Q: The target is a phage protein, or possibly one domain of it: MTDTAITHGELCIIAERFLRNNGFKVAFHDRFIAAVSTGEQPDALAFRNLASCLIEAKVSRSDFLADRKKRFRVNPELGMGDWRFFICEPGLISIEELPEGWGLLHVKNGRVYKVWGWPGNAVWSSRKPFKANKQAECDYMYSALRRLQIRGYLPEVYAGIPKILKEAV

The starting nanobody, numbered sequentially along its chain, is: QVQLQESGGGLVQAGGSLRLSCAASGITLSNYPMAWYRQTPGKQRERIAIIYMEGNIYYVDSVKGRFTISRDDAKNTMYLQMNSLIPEDTAVYYCNLLIDEDFKLVQFWGRGTQVTVSS

Structure prediction before any mutation:
Amino acid sequence: MTDTAITHGELCIIAERFLRNNGFKVAFHDRFIAAVSTGEQPDALAFRNLASCLIEAKVSRSDFLADRKKRFRVNPELGMGDWRFFICEPGLISIEELPEGWGLLHVKNGRVYKVWGWPGNAVWSSRKPFKANKQAECDYMYSALRRLQIRGYLPEVYAGIPKILKEAV
Amino acid sequence: QVQLQESGGGLVQAGGSLRLSCAASGITLSNYPMAWYRQTPGKQRERIAIIYMEGNIYYVDSVKGRFTISRDDAKNTMYLQMNSLIPEDTAVYYCNLLIDEDFKLVQFWGRGTQVTVSS
Repeated sequence: MTDTAITHGELCIIAERFLRNNGFKVAFHDRFIAAVSTGEQPDALAFRNLASCLIEAKVSRSDFLADRKKRFRVNPELGMGDWRFFICEPGLISIEELPEGWGLLHVKNGRVYKVWGWPGNAVWSSRKPFKANKQAECDYMYSALRRLQIRGYLPEVYAGIPKILKEAV
Repeated sequence: QVQLQESGGGLVQAGGSLRLSCAASGITLSNYPMAWYRQTPGKQRERIAIIYMEGNIYYVDSVKGRFTISRDDAKNTMYLQMNSLIPEDTAVYYCNLLIDEDFKLVQFWGRGTQVTVSS
């Protein structure tokens, strides 16, 4: 079985899981669609205390080059994510061609590699490469909570928090 | 102050081997990606191998299987083992360090070392 081409959807799922496994305990991939005023639809967006991280999945050079023209890329202050990364297979995007402030992740054989811009330990909240559009992030999170409200699950926020010590792994 | 010093170049017969070294001072190499570039007369400098901080490595097709990039963290030195050399490998070889200064990419280069492969 030699089909090793990764799809955009697979990258989005991998990106969400990677963020969740790396300290961003509230994470979403591209199957969650929120109405935010800028029109940005992250491939993955995740939150931890005092910081957010956006990942954009790229499977082609043309998709990567087209990304630069989006309004929230030309005007980075309109974009979501205090931290922003591209994720792709090796060879698609080089470090030298990244927009300023953006990092890079590679996926090879299902494993994620931190190629550029991933901070050491507890740096996430203190020195951020972007000043994310926090109103857009609030709209994004409101959309998620609103969906829970509509489906009858929002009252779960009043229940106790079981087994927080066991959420790792 | 970051300084990179290449060594190990020279004249070698086709089919032979050379090992290039890039010693660094003023910075810990394991924190940053490093690469080898080469430049042949009349052509643009090209990256042929890169090693990232997690140890993952990528090569261009023309050297894959023949060249091996490595890093010795204890010696703060990057290497390029070049085997099965062919005349087309004749070039000046440069080591390159990519660092992040306040979210901006900054590149450092060595002065280069000549490799000449005779037929």

A: The structures here are computed, so every effect on binding is a prediction rather than a measurement.

Q: The starting design is the template. What do P33→W in CDR1 and F103→S in CDR3 do? P33 rests on target I95 and W116, and F103 on target W83, R127, K128 and P129.

A: Predicted binding is much weaker, and no reliable pose emerges. Tryptophan may crowd proline's spot while serine gives up a broad aromatic contact, but the effects cannot be separated.

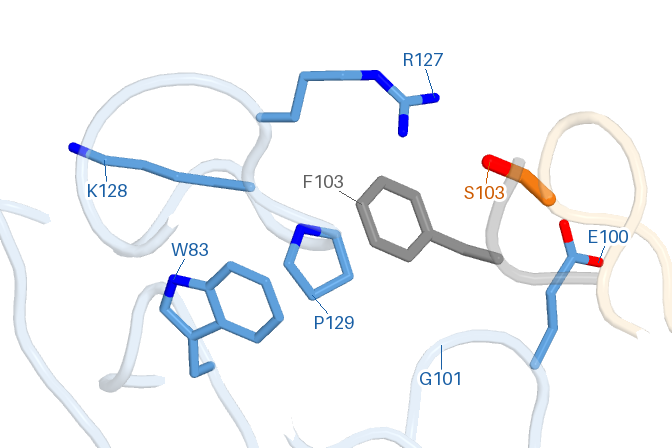
F103→S laid onto the earlier pose near target W83, R127 and P129, with the old side chain gray, the new one orange and target residues blue. Throughout, dashed lines are the polar contacts of just the one model drawn; a bond that most other predictions lack is treated as absent in the text.

Q: What about P33→L, E54→I and I99→F? Besides P33's contacts, CDR2's E54 lies against target K114 and hydrogen-bonds to its backbone, while CDR3's I99 grazes target W116.

A: This mutant has much weaker predicted binding and no dependable placement. Isoleucine cannot make a side-chain hydrogen bond, which may matter alongside the added bulk at 33 and 99.

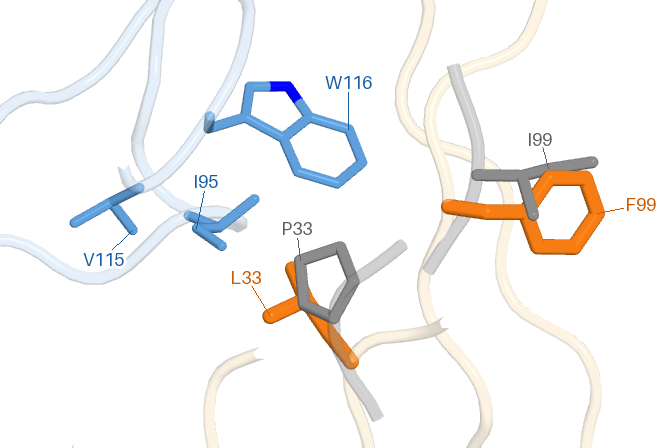
P33→L and I99→F near target I95, V115 and W116.

Q: And L29→I with P33→A? CDR1's L29 has no lasting target contact, whereas P33 meets target I95 and W116.

A: Predicted binding is weaker. Neither new residue holds a contact, so losing proline's fit against that hydrophobic pair is a plausible cause.

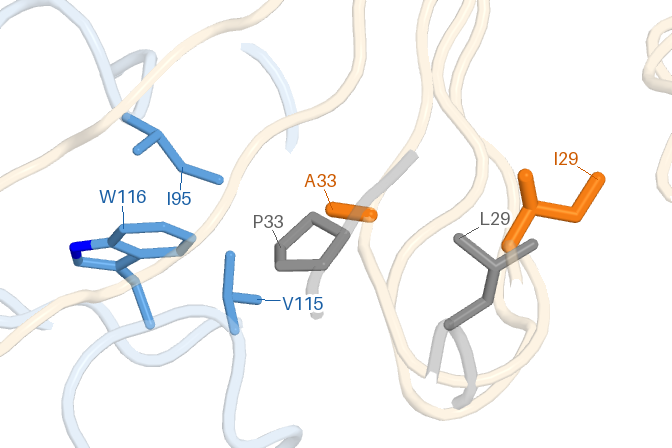
P33→A and L29→I with target I95, V115 and W116.

Q: How does D100→N fare? This CDR3 aspartate lies against target W116.

A: It gives stronger predicted binding and becomes the template. N100 keeps that contact, binder L98 gains one with target E96, and binder F103 forms a backbone-to-backbone hydrogen bond with target G101. A neutral amide probably sits beside the tryptophan ring more easily than a negative charge, which is costly to shield from water.

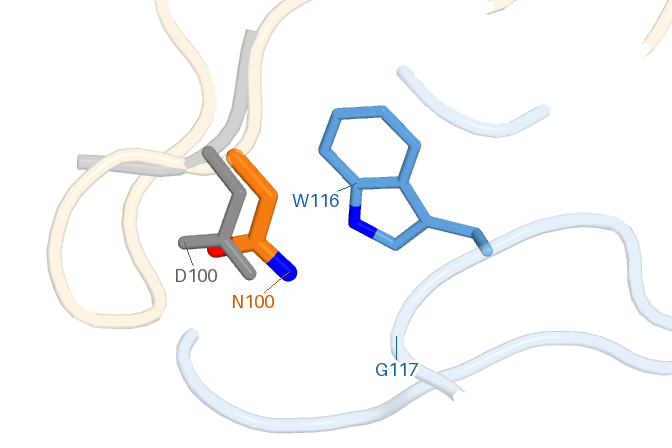
D100→N beside target W116 and G117.

Q: What happens with E54→P, L98→H and K104→F? E54 touches target Y113 and K114, bonding to the latter's backbone. In CDR3, L98 meets target I95, E96 and W116, and K104 meets target E100.

A: Predicted binding becomes much weaker, with no trustworthy pose. Proline removes the hydrogen-bonding side chain and constrains CDR2, while phenylalanine removes a positive charge beside a glutamate. Any of the edits could be responsible.

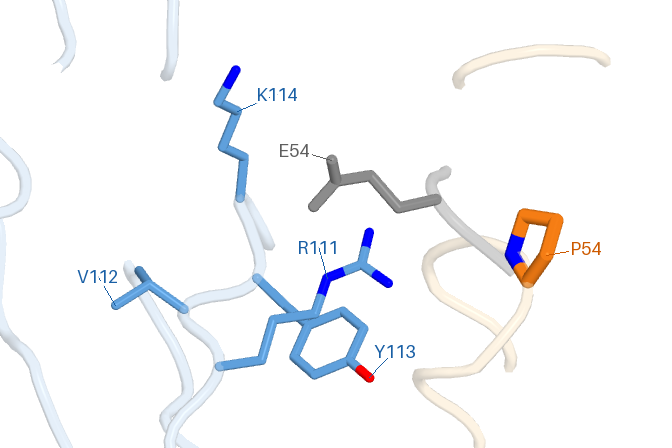
E54→P laid onto the earlier pose near target Y113 and K114.

Q: What of L98→K with I99→V? L98 sits against target I95, E96 and W116, and I99 only brushes W116.

A: Predicted binding is stronger, and both edits enter the template. K98 still lies along target I95 and W116 and forms a salt bridge with E96, which loses its bridge to framework R47. V99 remains marginal. Lysine plausibly suits this spot by pairing a greasy stem with a charged tip, though it is not tested alone.

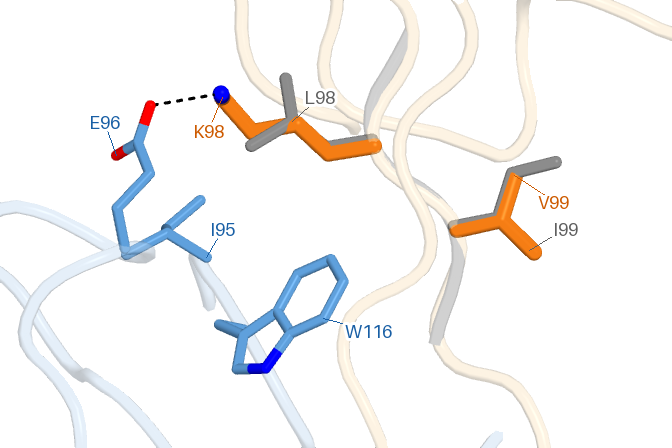
L98→K and I99→V near target I95, E96 and W116.

Q: And P33→F with D102→W? P33 rests on target I95 and W116, and CDR3's D102 forms a salt bridge with target R127.

A: The result is much weaker predicted binding. F33 adds target V115, and the new tryptophan touches target W83, V123 and R127. However, the bridge disappears, binder K98 leaves target I95 and W116, and binder F103 loses its backbone bond. The large rings seem to gain contacts by disturbing better ones.

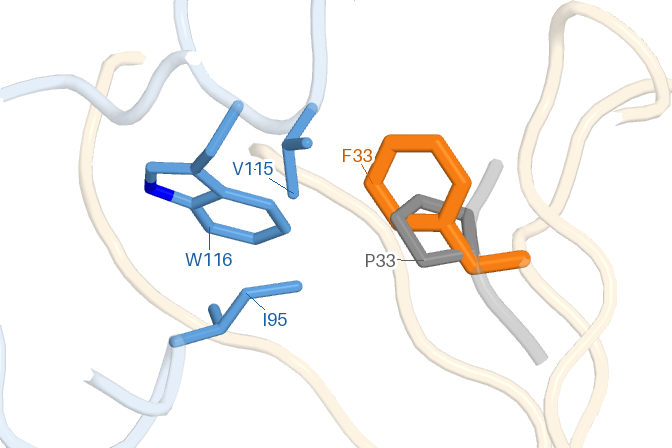
P33→F against target I95, V115 and W116.

Q: How about V99→I, D102→G and F103→Y? V99 skims target W116, and D102 pairs with target R127. F103 covers target W83 and R127 through P129, with a backbone bond to G101.

A: Here predicted binding is weaker. I99 stays marginal and G102 loses the bridge. Y103 keeps the bond to target G101 and adds one to R127's backbone, but leaves W83. The new bond apparently cannot offset those losses.

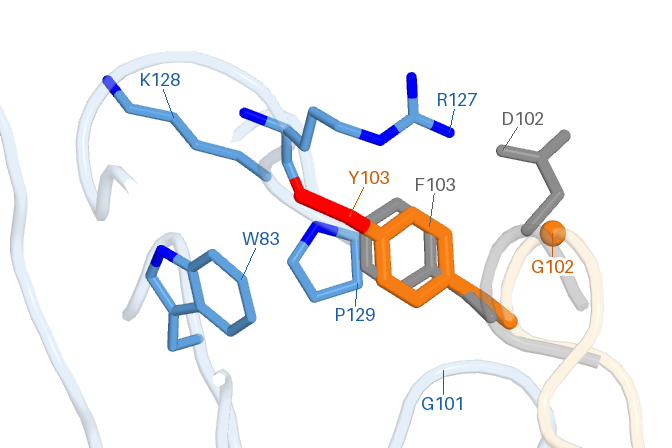
F103→Y and D102→G near target W83, G101, R127 and P129.

Q: What do K98→Y and F103→Q do? K98 touches target I95 and W116 and bridges to E96, while F103 occupies the patch around target W83 and P129.

A: They make predicted binding much weaker. Y98 keeps the same neighbors but only hydrogen-bonds to target E96, which regains binder R47. Q103 bonds to target R127's backbone yet packs only against P129, and binder D102 loses its bridge. Polar bonds appear to be poor replacements for the charge pairs and aromatic packing.

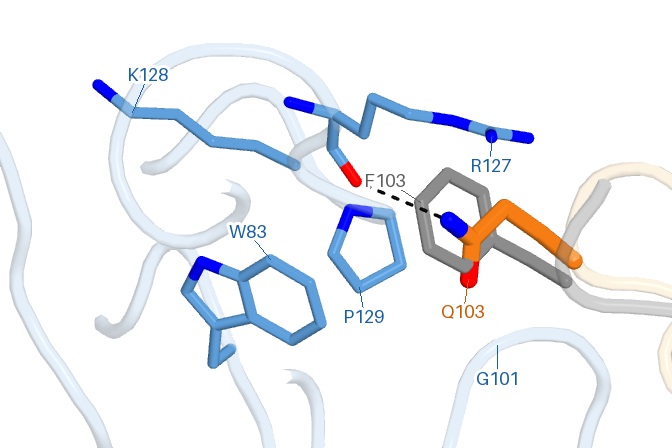
F103→Q near target W83, R127 and P129.

Q: What about M53→I and Y58→H in CDR2? M53 touches target V115, and Y58 lies over target P90 and G91.

A: Predicted binding is essentially unchanged, so the template stays. I53 loses its contact while H58 keeps tyrosine's. Either both edits matter little or their effects cancel.

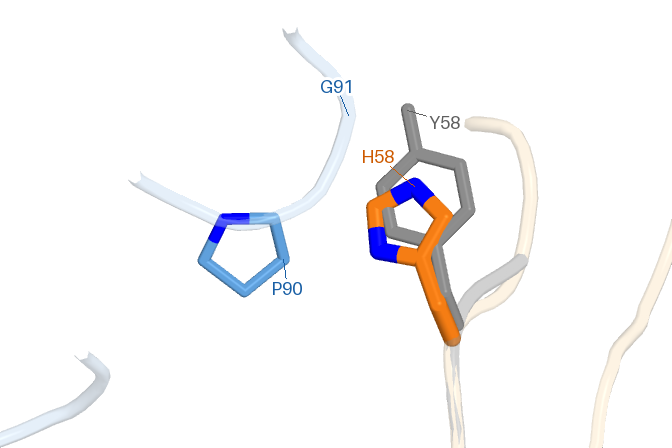
Y58→H beside target P90 and G91.

Q: And Y58→W alone, replacing the tyrosine on that same target loop?

A: Again predicted binding is about the same, and the edit is not kept. W58 covers target P90 and G91 too, suggesting that this spot accepts rings of different sizes.

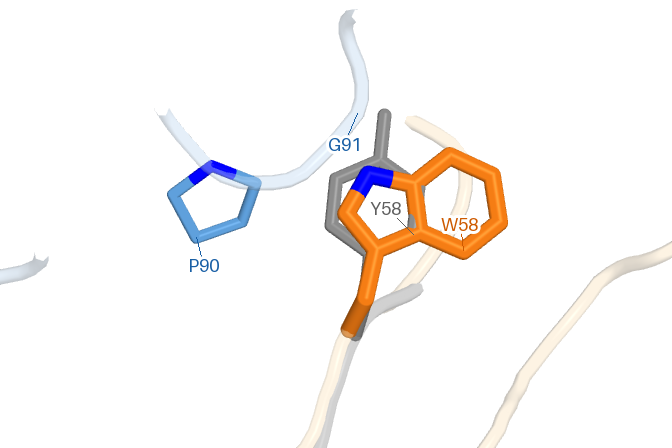
Y58→W beside target P90 and G91.

Q: How do L29→I, Y32→H and Y58→H fare together? The CDR1 residues make no steady target contact, and Y58 meets target P90 and G91.

A: Predicted binding is stronger, and the template takes all three. I29 and H32 still lack steady contacts, and H58 keeps the same partners, so the contacts do not explain the gain.

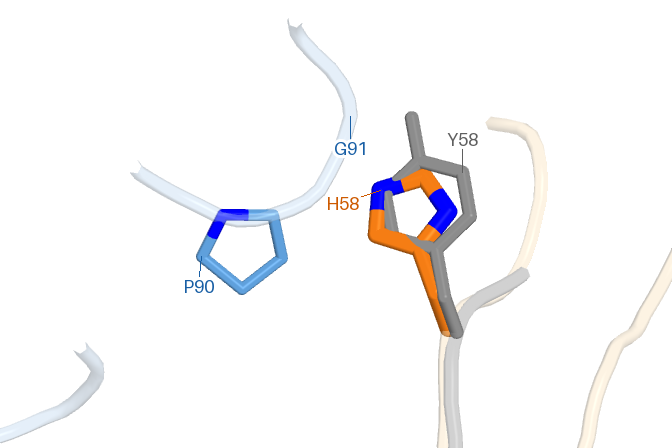
Y58→H with target P90 and G91.

Q: What happens with N56→S, D102→G and L105→F? CDR2's N56 touches target Y113, D102 bridges to target R127, and CDR3's L105 nestles against target I95, E96 and W116.

A: Much weaker binding is predicted, and the pose is uncertain. Glycine cannot keep the bridge, and phenylalanine may overfill leucine's space, though neither edit is isolated.

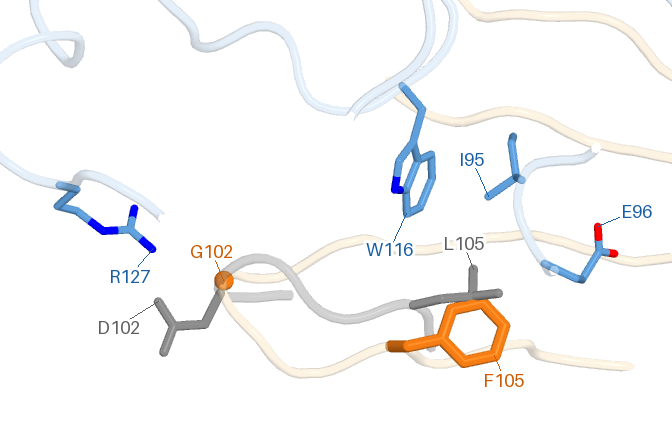
L105→F and D102→G laid onto the earlier pose near target I95, E96, W116 and R127.

Q: And Y52→F, N100→S and L105→S? CDR2's Y52 lies on target I95, H106 and V115. N100 and L105 both meet target W116, with L105 also reaching I95 and E96.

A: Predicted binding is much weaker, without a credible pose. The serines offer less surface to cover target W116, a possible cause, although tyrosine's lost hydroxyl may count too.

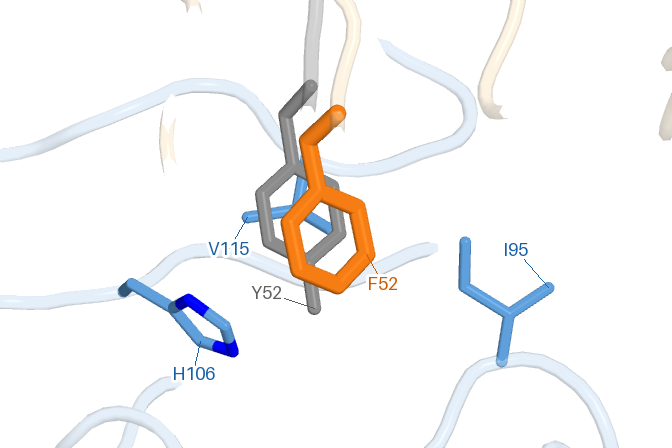
Y52→F near target I95, H106 and V115.

Q: What does K104→H do alone? The lysine rests against target E100.

A: It leaves predicted binding weaker. H104 keeps that contact and adds a hydrogen bond to it, while binder E54 stops packing against target K114. A long, positively charged side chain probably suits the glutamate better than mostly neutral histidine.

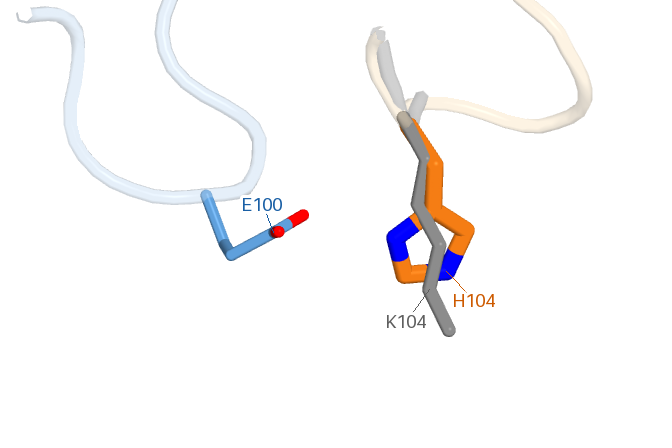
K104→H beside target E100.

Q: What of Y52→I, I57→L and N100→A? Y52 spans target I95, H106 and V115, CDR2's I57 has no steady contact, and N100 touches target W116.

A: For this mutant, predicted binding is much weaker. A100 keeps its contact and L57 grazes target K108, but I52 retains only target V115. Binder M53 leaves V115, and binder E54 loses target Y113 and its bond to K114's backbone. This suggests that the ring at 52 helps seat CDR2.

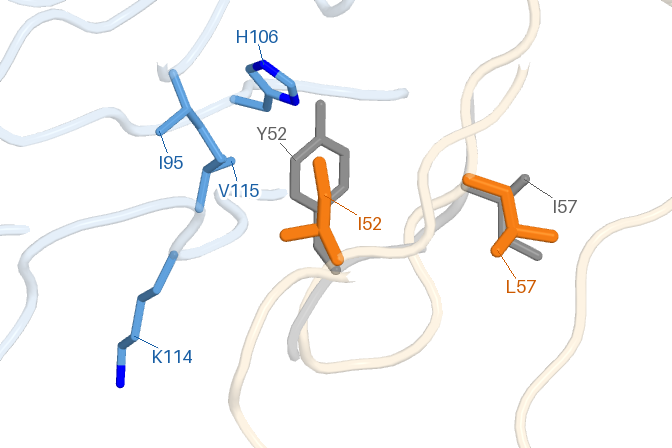
Y52→I and I57→L near target I95, H106, K114 and V115.

Q: How about N56→G, F103→V and K104→R? N56 meets target Y113, F103 covers target W83 and R127 through P129, and K104 touches target E100.

A: Predicted binding turns much weaker, and no convincing pose is found. Arginine preserves the charge, so the smaller side chains at 56 and 103 are the likelier causes, though that is untested.

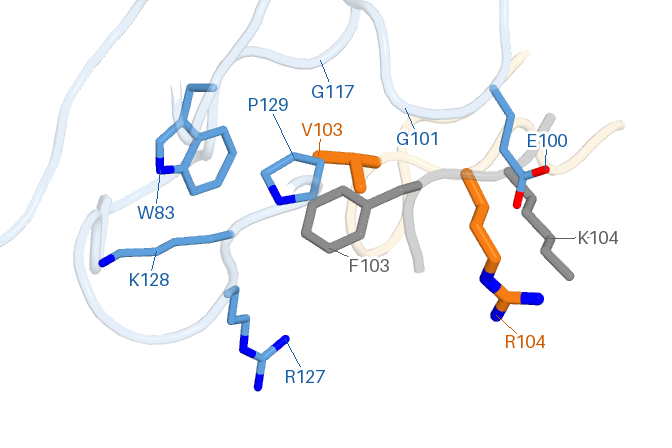
F103→V and K104→R near target W83, E100, R127 and P129.

Q: Which design comes out best?

A: The template carrying L29→I, Y32→H, Y58→H, L98→K, I99→V and D100→N has much stronger predicted binding than the start, with a confidently modeled interface. Its sequence is: QVQLQESGGGLVQAGGSLRLSCAASGITISNHPMAWYRQTPGKQRERIAIIYMEGNIHYVDSVKGRFTISRDDAKNTMYLQMNSLIPEDTAVYYCNLKVNEDFKLVQFWGRGTQVTVSS

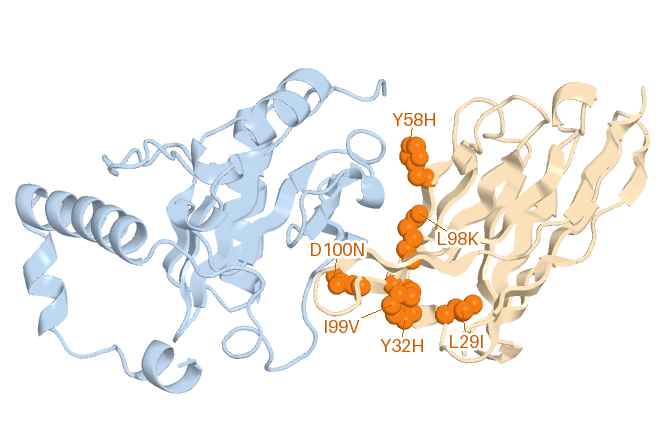
The final complex, with the target pale blue, the binder pale orange and side chains that differ from the start as orange spheres.

Q: What does this target want from a binder?

A: The predictions favor close cover of target I95 and W116, from compact proline at binder 33, lysine's stem at 98, neutral asparagine at 100 and leucine at 105. Around that center they favor complementary charges: binder K98 for target E96, binder K104 for target E100 and binder D102 for target R127. Framework Y37 also hydrogen-bonds to target E96.

They also favor phenylalanine at binder 103 for the patch around target W83 and P129, and tyrosine at binder 52 for target I95, H106 and V115, with binder E54 bonding to target K114's backbone. Binder 58 accepts various rings.

They argue against replacing binder P33, F103, Y52 or L105 and against surrendering the charge pairs, although most of that evidence comes from combined edits. Extra bulk or a new hydrogen bond does not by itself mean stronger predicted binding.